User: How does this antibody Fv sit on its target, a helix-turn-helix transcriptional regulator from Enterobacterales?

Target: MNTTFPLNDDFKPIPINGYLSKNDLCNFFRISRSTLNRWIRNGDIPGPEFIGRIEVGWKPEFLKVSRT

Starting design: VH: QVQLVQSGAEVKKPGASVKVSCKASGYTFTFAFLHWVRQAPGQGLEWMGETIYKIGHTTYNEKFKGKATMTRDTSTSTAYMELSSLRSEDTAVYYCTIHFPLQPPSGYWGQGTLVTVSS VL: DIVMTQTPLSLSVTPGQPASISCRSSQSLVRSDGNTLLEWYLQKPGQSPKLLIYKVSNRASGVPDRFSGSGSGTGFTLKISRVEAEDVGVYYCFQSSFRPLTFGGGTKLEIK

Predicted starting complex, target first:
């Protein structure tokens, strides 16, 4: 097996302060980018957070469960 | 403690419908995946579909489209699977299970619901 | 659909001896995020399945360290270093990397 193809982590955005990207959410939910964008438009999930004008994504806590 | 409690066994005639419930307790709503899995007598496990509990998004195994309808009621923390037009080959134990992709799953399975279809 | 092929279909093992169960997928289970969502379950007679291993090699809470998982891409193995009577049942591999999610056919483990 040769390694001439880029590794997957070569294509991942570098997380800002541990925030999740749209790609991370697509992988988590097993959905397309267009489906994710539709969920955001419909209010099914919140849109990404910003620091100033820079989109930083979602905090990891967004996807975690809290036990009662 | 997360617990999944399913409705009791059902005996149905061919052509009827059945609705199996799965009540979850011990967690707050998040983007958990609730799966339905069937097991025919003496056979293996078969994934039927999943619902993202918080938003109601359901993805079916193509094999069960038109047979199964999966829904949930967030006010009662209960998921449902309805099987329509029952045939004898639908006789099986049906399980619900919760999966948290970013957290290790830890045995959150319902006890199973036996559905028997016989004339 | 990703086919998960388990071998052997059944094992008969003397207590204290090792056991090895193989699971092969028809396609790579590696996701674009680098994760491989391959799990192993044990279903004891009359019970619901119980998770043993997640993400190829991580033991679930409360699972004894005699259970270990390994593999990559398309080939995966569950090993039990020393089989005990409580380990009897049917073992399933399961992939949740890509839809539809699929189980292996099962491997029955018995004590001889």
């Amino acid at each position: 097996m040769n390694t001439t193809f880029p590794l997957n982590d070569d294509f991942k955005p570098i997380p800002i302060n541990g925030y999740l990207s749209k790609n991370d959410l697509c992988n988590f939910f097993r959905i397309s980018r267009s489906t994710l964008n539709r969920w955001i438009r419909n209010g099914d999930i919140p849109g990404p957070e910003f620091i100033g004008r820079i989109e930083v994504g979602w905090k990891p806590e967004f996807l975690k469960v809290s036990r009662t | 403690q997360v617990q999944l409690v399913q409705s009791g066994a059902e005996v149905k005639k061919p052509g009827a419908s059945v609705k199996v419930s799965c009540k979850a307790s011990g967690y707050t709503f998040t983007f958990a995946f609730l799966h339905w899995v069937r097991q025919a007598p003496g056979q293996g496990l078969e994934w039927m579909g999943e619902t993202i509990y918080k938003i109601g998004h359901t993805t079916y195994n193509e094999k069960f489209k038109g047979k199964a309808t999966m829904t949930r009621d967030t006010s009662t923390s209960t998921a449902y699977m309805e099987l329509s037009s029952l045939r004898s080959e639908d006789t099986a134990v049906y399980y619900c299970t919760i999966h948290f992709p970013l957290q290790p799953p830890s045995g959150y399975w319902g006890q199973g619901t036996l559905v028997t279809v016989s004339s | 659909d990703i086919v998960m092929t388990q071998t052997p279909l059944s094992l008969s093992v003397t207590p204290g001896q090792p056991a090895s169960i193989s699971c092969r997928s028809s396609q790579s289970l590696v996701r674009s995020d680098g994760n491989t969502l391959l799990e192993w379950y044990l279903q004891k007679p009359g019970q619901s399945p119980k998770l043993l291993i997640y993400k190829v090699s991580n033991r679930a809470s409360g699972v004894p360290d005699r259970f270990s998982g390994s593999g990559s891409g398309t080939g995966f193995t569950l090993k039990i270093s020393r089989v005990e009577a409580e380990d009897v049942g049917v073992y399933y591999c399961f992939q949740s990397s890509f839809r539809p999610l699929t189980f292996g056919g099962g491997t029955k483990l018995e004590i001889k």

Advisor: Every structure and binding effect here is computed, not measured. H: and L: mark the heavy and light chains, each numbered sequentially; unprefixed residues are the target's. The heavy loops cover hydrophobic Phe28, Phe29, Trp39 and Leu63 and hydrogen-bond to the C-terminal tail. The light chain meets Asn27 and Arg30.

User: L:Ser97 grazes Arg30. Is L:Ser97 to Glu expected to increase affinity?

Advisor: No change is expected, so the starting design stays. The variant's pose is too uncertain to establish a salt bridge.

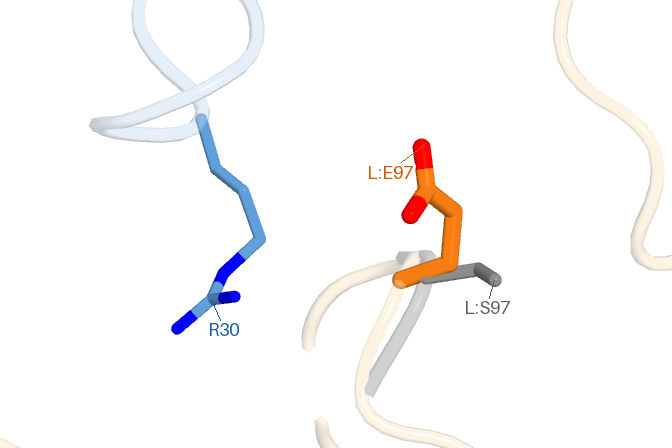
L:Ser97 to Glu overlaid on the earlier pose near Arg30, with the old side chain gray, the new orange and the target blue. Only one of the repeated predictions is pictured each time, with dashes for its possible hydrogen bonds; the text follows the consensus of the predictions, so the two can differ.

User: H:Phe33 touches Phe28 and Phe29, H:Gln103 hydrogen-bonds to Val65's backbone, and H:Ser106 lacks steady contact. After H:Phe33 to Ile, H:Gln103 to Tyr and H:Ser106 to Leu, how well does it bind?

Advisor: Probably far better, and these edits carry forward. In a shifted pose, H:Ile33 keeps Phe29, while H:Tyr103 retains the hydrogen bond and lies against Phe11, Lys12, Pro13, Lys64 and Val65. H:Leu106 also reaches Phe11, and H:Leu102 pairs backbones with Ile14. Burying this N-terminal stretch plausibly helps, though the edits share the credit.

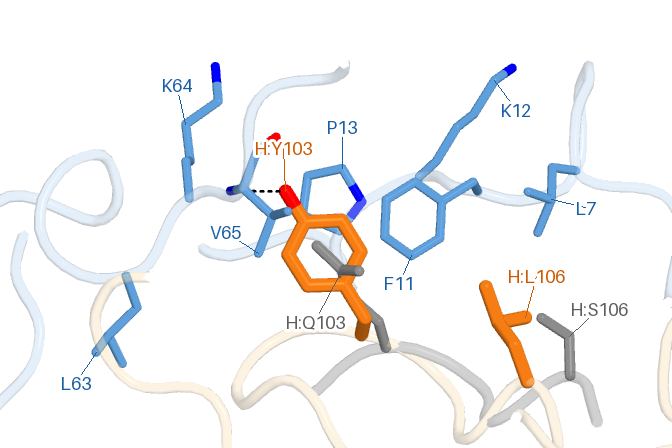
H:Gln103 to Tyr and H:Ser106 to Leu near Phe11 and Val65, overlaid in the new pose.

User: L:Arg99 hydrogen-bonds to the backbone of Phe29 and Arg30, near the latter's charge. Where does L:Arg99 to Asn stand against the best design so far?

Advisor: Ahead in predicted binding, so it stays. Asparagine hydrogen-bonds to Arg30's backbone and side chain, likely sparing the repulsion between two arginines.

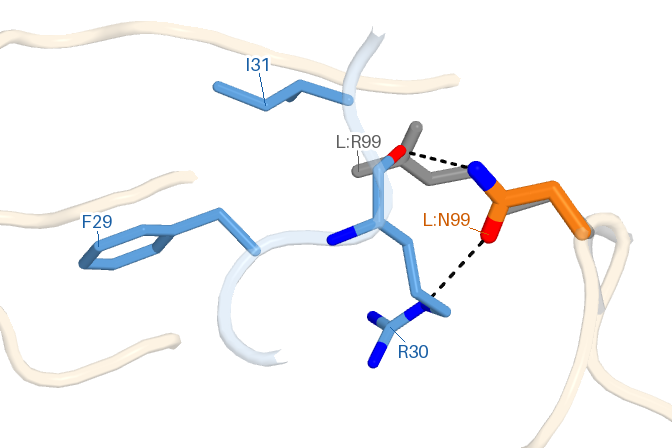
L:Arg99 to Asn beside Phe29 and Arg30.

User: H:Phe29 lacks steady contact, H:Ile52 touches Phe29 and Trp39, and H:Tyr108 touches Phe5. Are H:Phe29 to Leu, H:Ile52 to Val and H:Tyr108 to Val neutral together?

Advisor: No, they are predicted to help, and all are kept. H:Leu29 grazes Val65, H:Val52 retains only Phe29, and H:Val108 brushes Leu7. These contacts don't explain the gain.

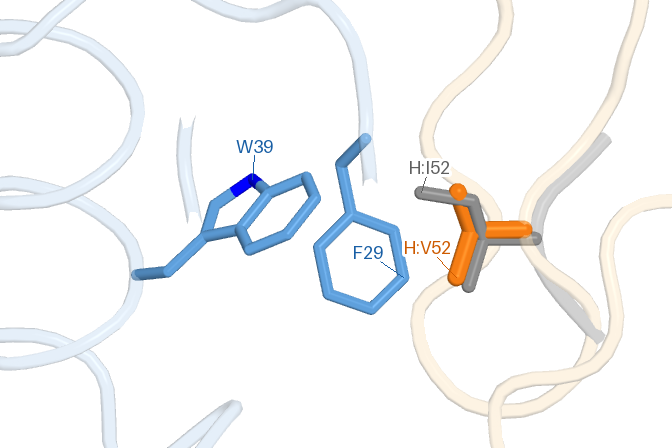
H:Ile52 to Val near Phe29 and Trp39.

User: H:Pro101 rests on Phe28, Phe29 and Leu63. Does H:Pro101 to Leu leave binding unchanged?

Advisor: No, predicted binding drops sharply. The pose shifts and leucine keeps only Phe28. Proline's rigid ring probably shapes the CDR-H3 loop to fit this patch.

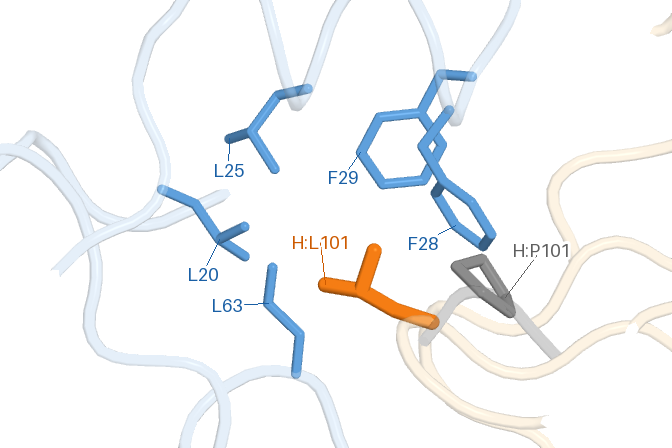
H:Pro101 to Leu near Phe28, Phe29 and Leu63.

User: H:Gly26 pairs backbones with Thr68, H:Tyr103 bridges the Phe11 stretch and Val65, and L:Ser61 grazes Phe5 and Asp10. Should H:Gly26 to Leu, H:Tyr103 to Phe and L:Ser61 to Lys increase affinity?

Advisor: No, a decrease is expected. H:Leu26 keeps Thr68 and L:Lys61 gains a salt bridge with Asp10, but H:Phe103 loses Lys64 and the Val65 hydrogen bond. The missing hydroxyl may outweigh the new charge pair.

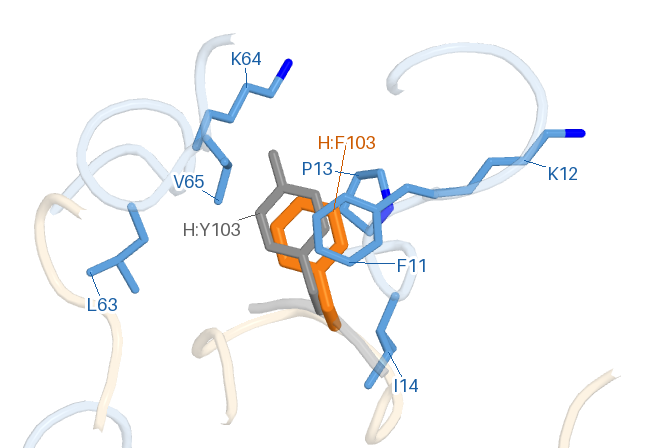
H:Tyr103 to Phe near Phe11, Lys64 and Val65.

User: H:Tyr27 touches Phe11 and Val65 through Arg67, H:Tyr103 forms its bridge, and H:Leu106 covers Leu7 and Phe11. How is binding after H:Tyr27 to Leu, H:Tyr103 to Arg and H:Leu106 to Val?

Advisor: Probably much weaker. The pose moves, H:Leu27 retains Val65 and Arg67, H:Arg103 makes only glancing contacts, and H:Val106 has no steady partner. All three release Phe11, a likely cause.

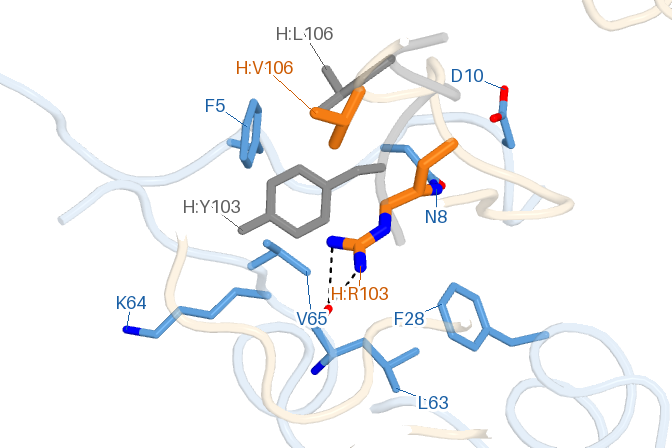
H:Tyr103 to Arg and H:Leu106 to Val near Phe5 and Val65, overlaid in the new pose.

User: H:Phe100 and H:Tyr103 both touch Phe11 and Val65; L:Ser32 hydrogen-bonds to Asn23 and Asn27. Where do H:Phe100 to Val, H:Tyr103 to Trp and L:Ser32 to Glu place the design?

Advisor: Far behind, by prediction. H:Val100 keeps only Val65, H:Trp103 only Phe11, and L:Glu32 loses both asparagines. Valine may be too short, and tryptophan too bulky, to link the two target segments.

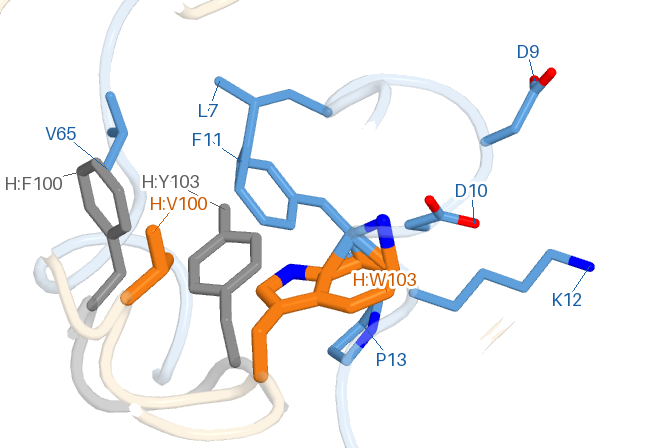
H:Phe100 to Val and H:Tyr103 to Trp near Phe11 and Val65.

User: H:Phe100 spans Phe11 and Val65, H:Pro104 touches Ile14, and L:Arg31 hydrogen-bonds to Asn27's backbone. Is combining H:Phe100 to Tyr, H:Pro104 to Gly and L:Arg31 to Ala neutral?

Advisor: No, it is predicted to be very detrimental. The pose shifts, H:Tyr100 loses Phe11, H:Gly104 merely skims it, and L:Ala31 releases Asn27. Glycine may loosen the loop, and the added hydroxyl may suit its hydrophobic surroundings poorly.

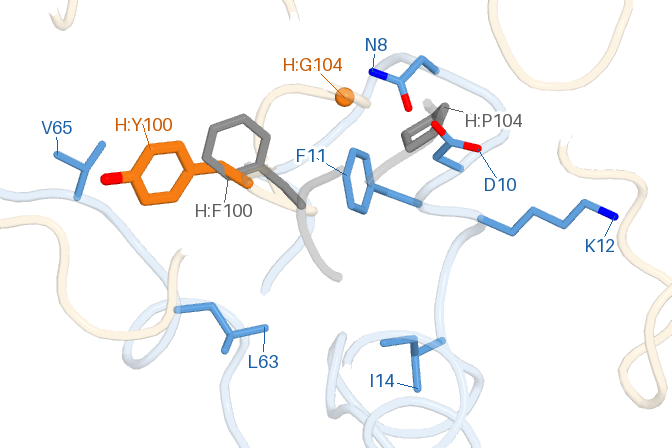
H:Phe100 to Tyr and H:Pro104 to Gly near Phe11, Ile14 and Val65.

User: H:Tyr27 and H:Phe100 share Phe11 and Val65, while L:Asp33 brushes Asn27. Do H:Tyr27 to Val, H:Phe100 to Val and L:Asp33 to His leave binding unchanged?

Advisor: No, modelled binding falls steeply. L:His33 hydrogen-bonds to Asn27 and H:Val27's backbone to Thr68, but both valines miss Phe11, probably lacking the rings' reach.

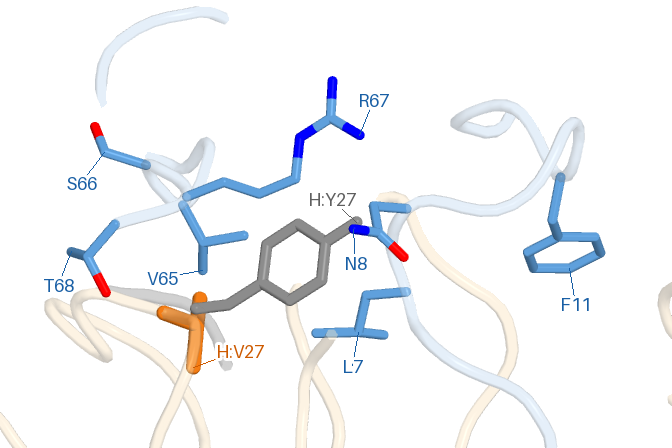
H:Tyr27 to Val near Phe11, Val65 and Thr68.

User: H:Val52 touches Phe29, H:Tyr103 links Phe11 to Val65, and H:Val108 grazes Leu7. Are H:Val52 to Leu, H:Tyr103 to Gln and H:Val108 to Tyr expected to raise affinity?

Advisor: No, a large decrease is expected. Two edits restore starting residues, undoing parts of earlier gains, but without a reliable pose the contacts offer no explanation.

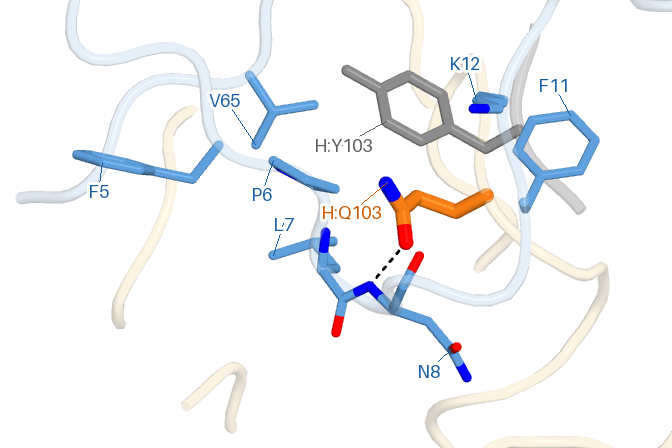
H:Tyr103 to Gln near Phe11 and Val65.

User: H:Ile33 touches Phe29, while H:Tyr27 and H:Phe100 meet Phe11 and Val65. How well does it bind after H:Tyr27 to Glu, H:Ile33 to Met and H:Phe100 to Met?

Advisor: Probably far less well. In a shifted pose, H:Met33 keeps Phe29 and H:Met100 keeps Val65, but H:Glu27 only skims Val65 and Arg67. Losing both rings against Phe11 may again be costly.

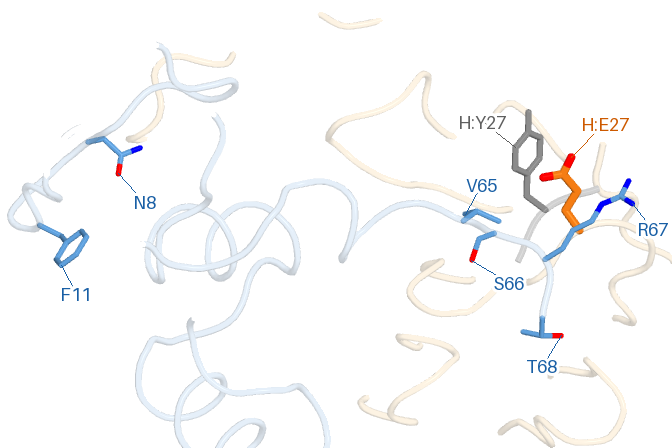
H:Tyr27 to Glu near Phe11, Val65 and Arg67.

User: H:Leu102 pairs backbones with Ile14 and nestles among Pro13, Ile16, Pro60, Leu63 and Lys64; H:Tyr27 and H:Tyr103 touch Phe11 and the tail. Where does the variant with H:Tyr27 to Gly, H:Leu102 to Phe and H:Tyr103 to Thr stand?

Advisor: Far behind in predicted binding. The pose changes, and H:Phe102 reaches Leu7 and Leu20 but loses the backbone pairing. H:Gly27 just brushes the tail and H:Thr103 holds nothing steadily, so one larger side chain apparently cannot compensate.

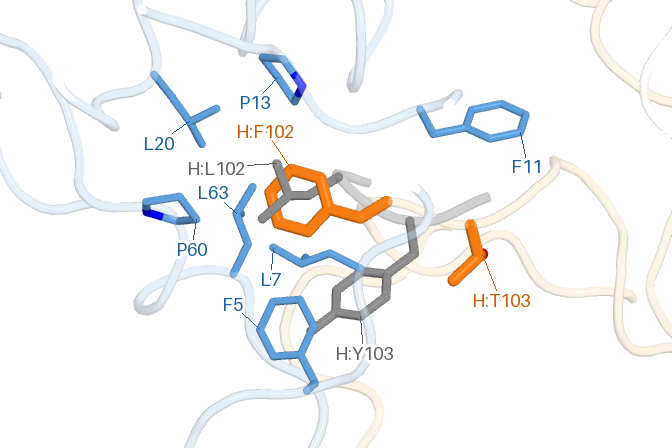
H:Leu102 to Phe and H:Tyr103 to Thr near Pro13 and Leu63, overlaid in the new pose.

User: H:Tyr103 lies between the Phe11 stretch and Val65. Is H:Tyr103 to Ile alone neutral?

Advisor: No, a large loss is predicted. The pose shifts, isoleucine touches Phe5 instead, and H:Tyr27 and H:Phe100 lose Phe11 too. This isolated edit suggests the tyrosine organizes the whole aromatic cluster, which hydrophobicity alone cannot do.

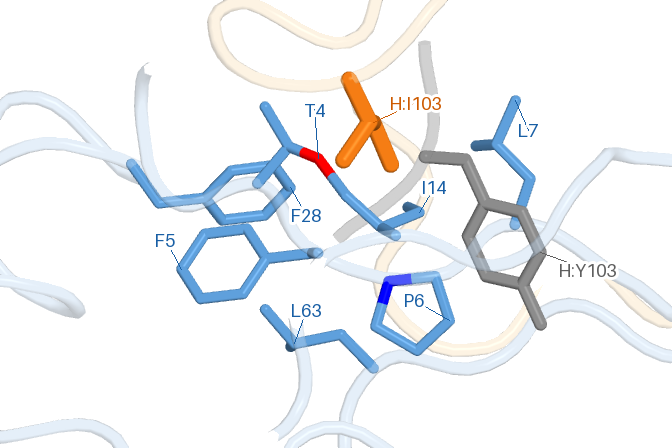
H:Tyr103 to Ile near Phe5 and Leu7.

User: H:Phe31 sits among Phe29, Ile45, Phe62 and Leu63. Does H:Phe31 to Asp leave binding unchanged?

Advisor: No, computed binding plunges, and no dependable pose emerges. Burying a charge in this hydrophobic pocket is probably too costly.

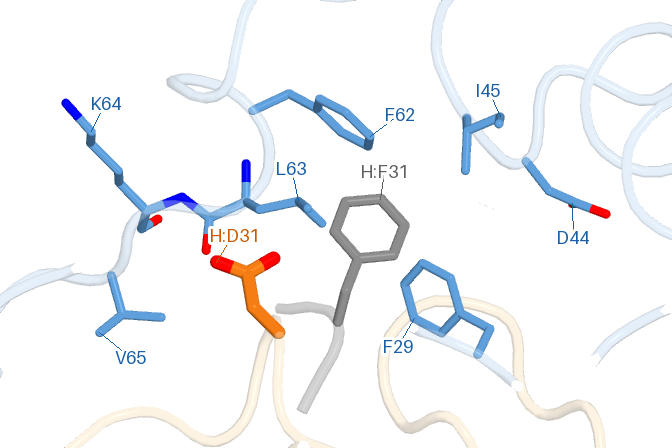
H:Phe31 to Asp overlaid on the earlier pose near Phe29, Ile45 and Phe62.

User: H:Gly26 pairs with Thr68, H:Pro101 rests on Phe28, Phe29 and Leu63, and L:Asp33 grazes Asn27. Should H:Gly26 to Glu, H:Pro101 to Gly and L:Asp33 to Met increase affinity?

Advisor: No, a decrease is expected. H:Glu26 forms a salt bridge with Arg67, L:Met33 touches Asn23, and H:Gly101 pairs backbones with Leu63. Yet the pose shifts, and losing proline's packing and rigidity may outweigh these additions.

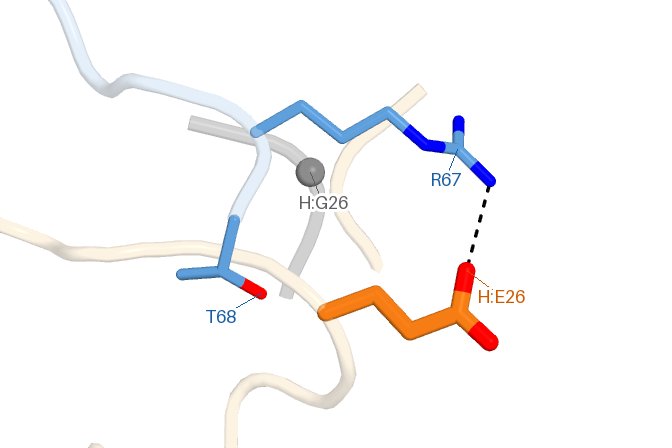
H:Gly26 to Glu near Arg67 and Thr68, overlaid in the new pose.

User: H:Leu29 grazes Val65, H:Ile55 touches Trp39 and Asp44, and L:Arg31 holds Asn27. How is binding after H:Leu29 to Ile, H:Ile55 to Leu and L:Arg31 to Tyr?

Advisor: Probably much worse. H:Ile29 drifts off Val65, while H:Leu55 and L:Tyr31 keep their partners. Hydrogen bonds from L:Ser32 to Asn23 and from L:Asn99 to Arg30's backbone disappear, but the contacts hardly explain so large a drop.

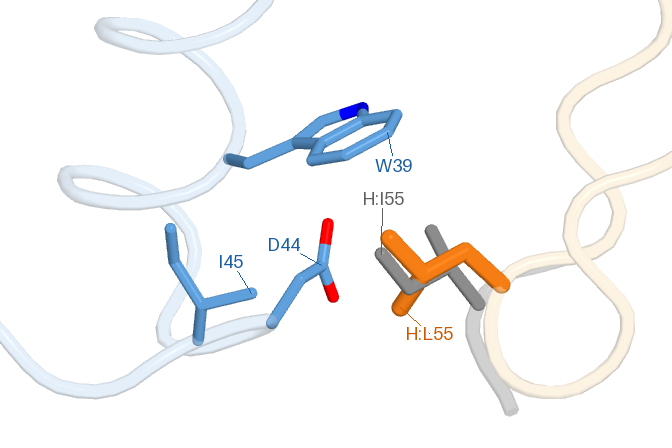
H:Ile55 to Leu beside Trp39 and Asp44.

User: Which design is best overall?

Advisor: The one from round four, predicted to bind far better than the start through a confidently modelled interface. It gains H:Leu29, H:Ile33, H:Val52, H:Tyr103, H:Leu106, H:Val108 and L:Asn99.

Final design: VH: QVQLVQSGAEVKKPGASVKVSCKASGYTLTFAILHWVRQAPGQGLEWMGETVYKIGHTTYNEKFKGKATMTRDTSTSTAYMELSSLRSEDTAVYYCTIHFPLYPPLGVWGQGTLVTVSS VL: DIVMTQTPLSLSVTPGQPASISCRSSQSLVRSDGNTLLEWYLQKPGQSPKLLIYKVSNRASGVPDRFSGSGSGTGFTLKISRVEAEDVGVYYCFQSSFNPLTFGGGTKLEIK

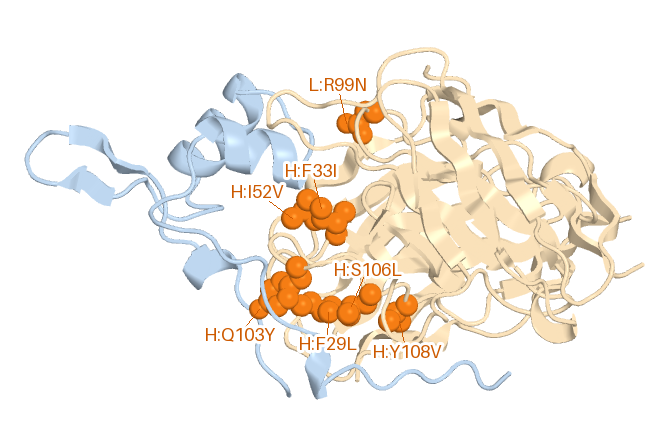
The final complex, with the target pale blue, the binder pale orange and changed side chains as orange spheres.

User: What does this target want from a binder?

Advisor: The predictions favor a cluster around Phe11 and Val65: H:Tyr103, offering both ring and hydroxyl, supported by H:Tyr27, H:Phe100 and H:Leu106. They favor aromatic H:Phe31 and rigid H:Pro101 on the Phe29 and Leu63 patch, with H:Leu102 filling the space beside Pro13. At Arg30, they prefer neutral, hydrogen-bonding L:Asn99 alongside acidic H:Glu50.

They disfavor shrinking the cluster's side chains, putting charge into the hydrophobic pocket, replacing the CDR-H3 prolines, and trading central packing for peripheral salt bridges. Only H:Phe31, H:Pro101, H:Tyr103 and L:Asn99 have support from single edits; the other preferences are less certain.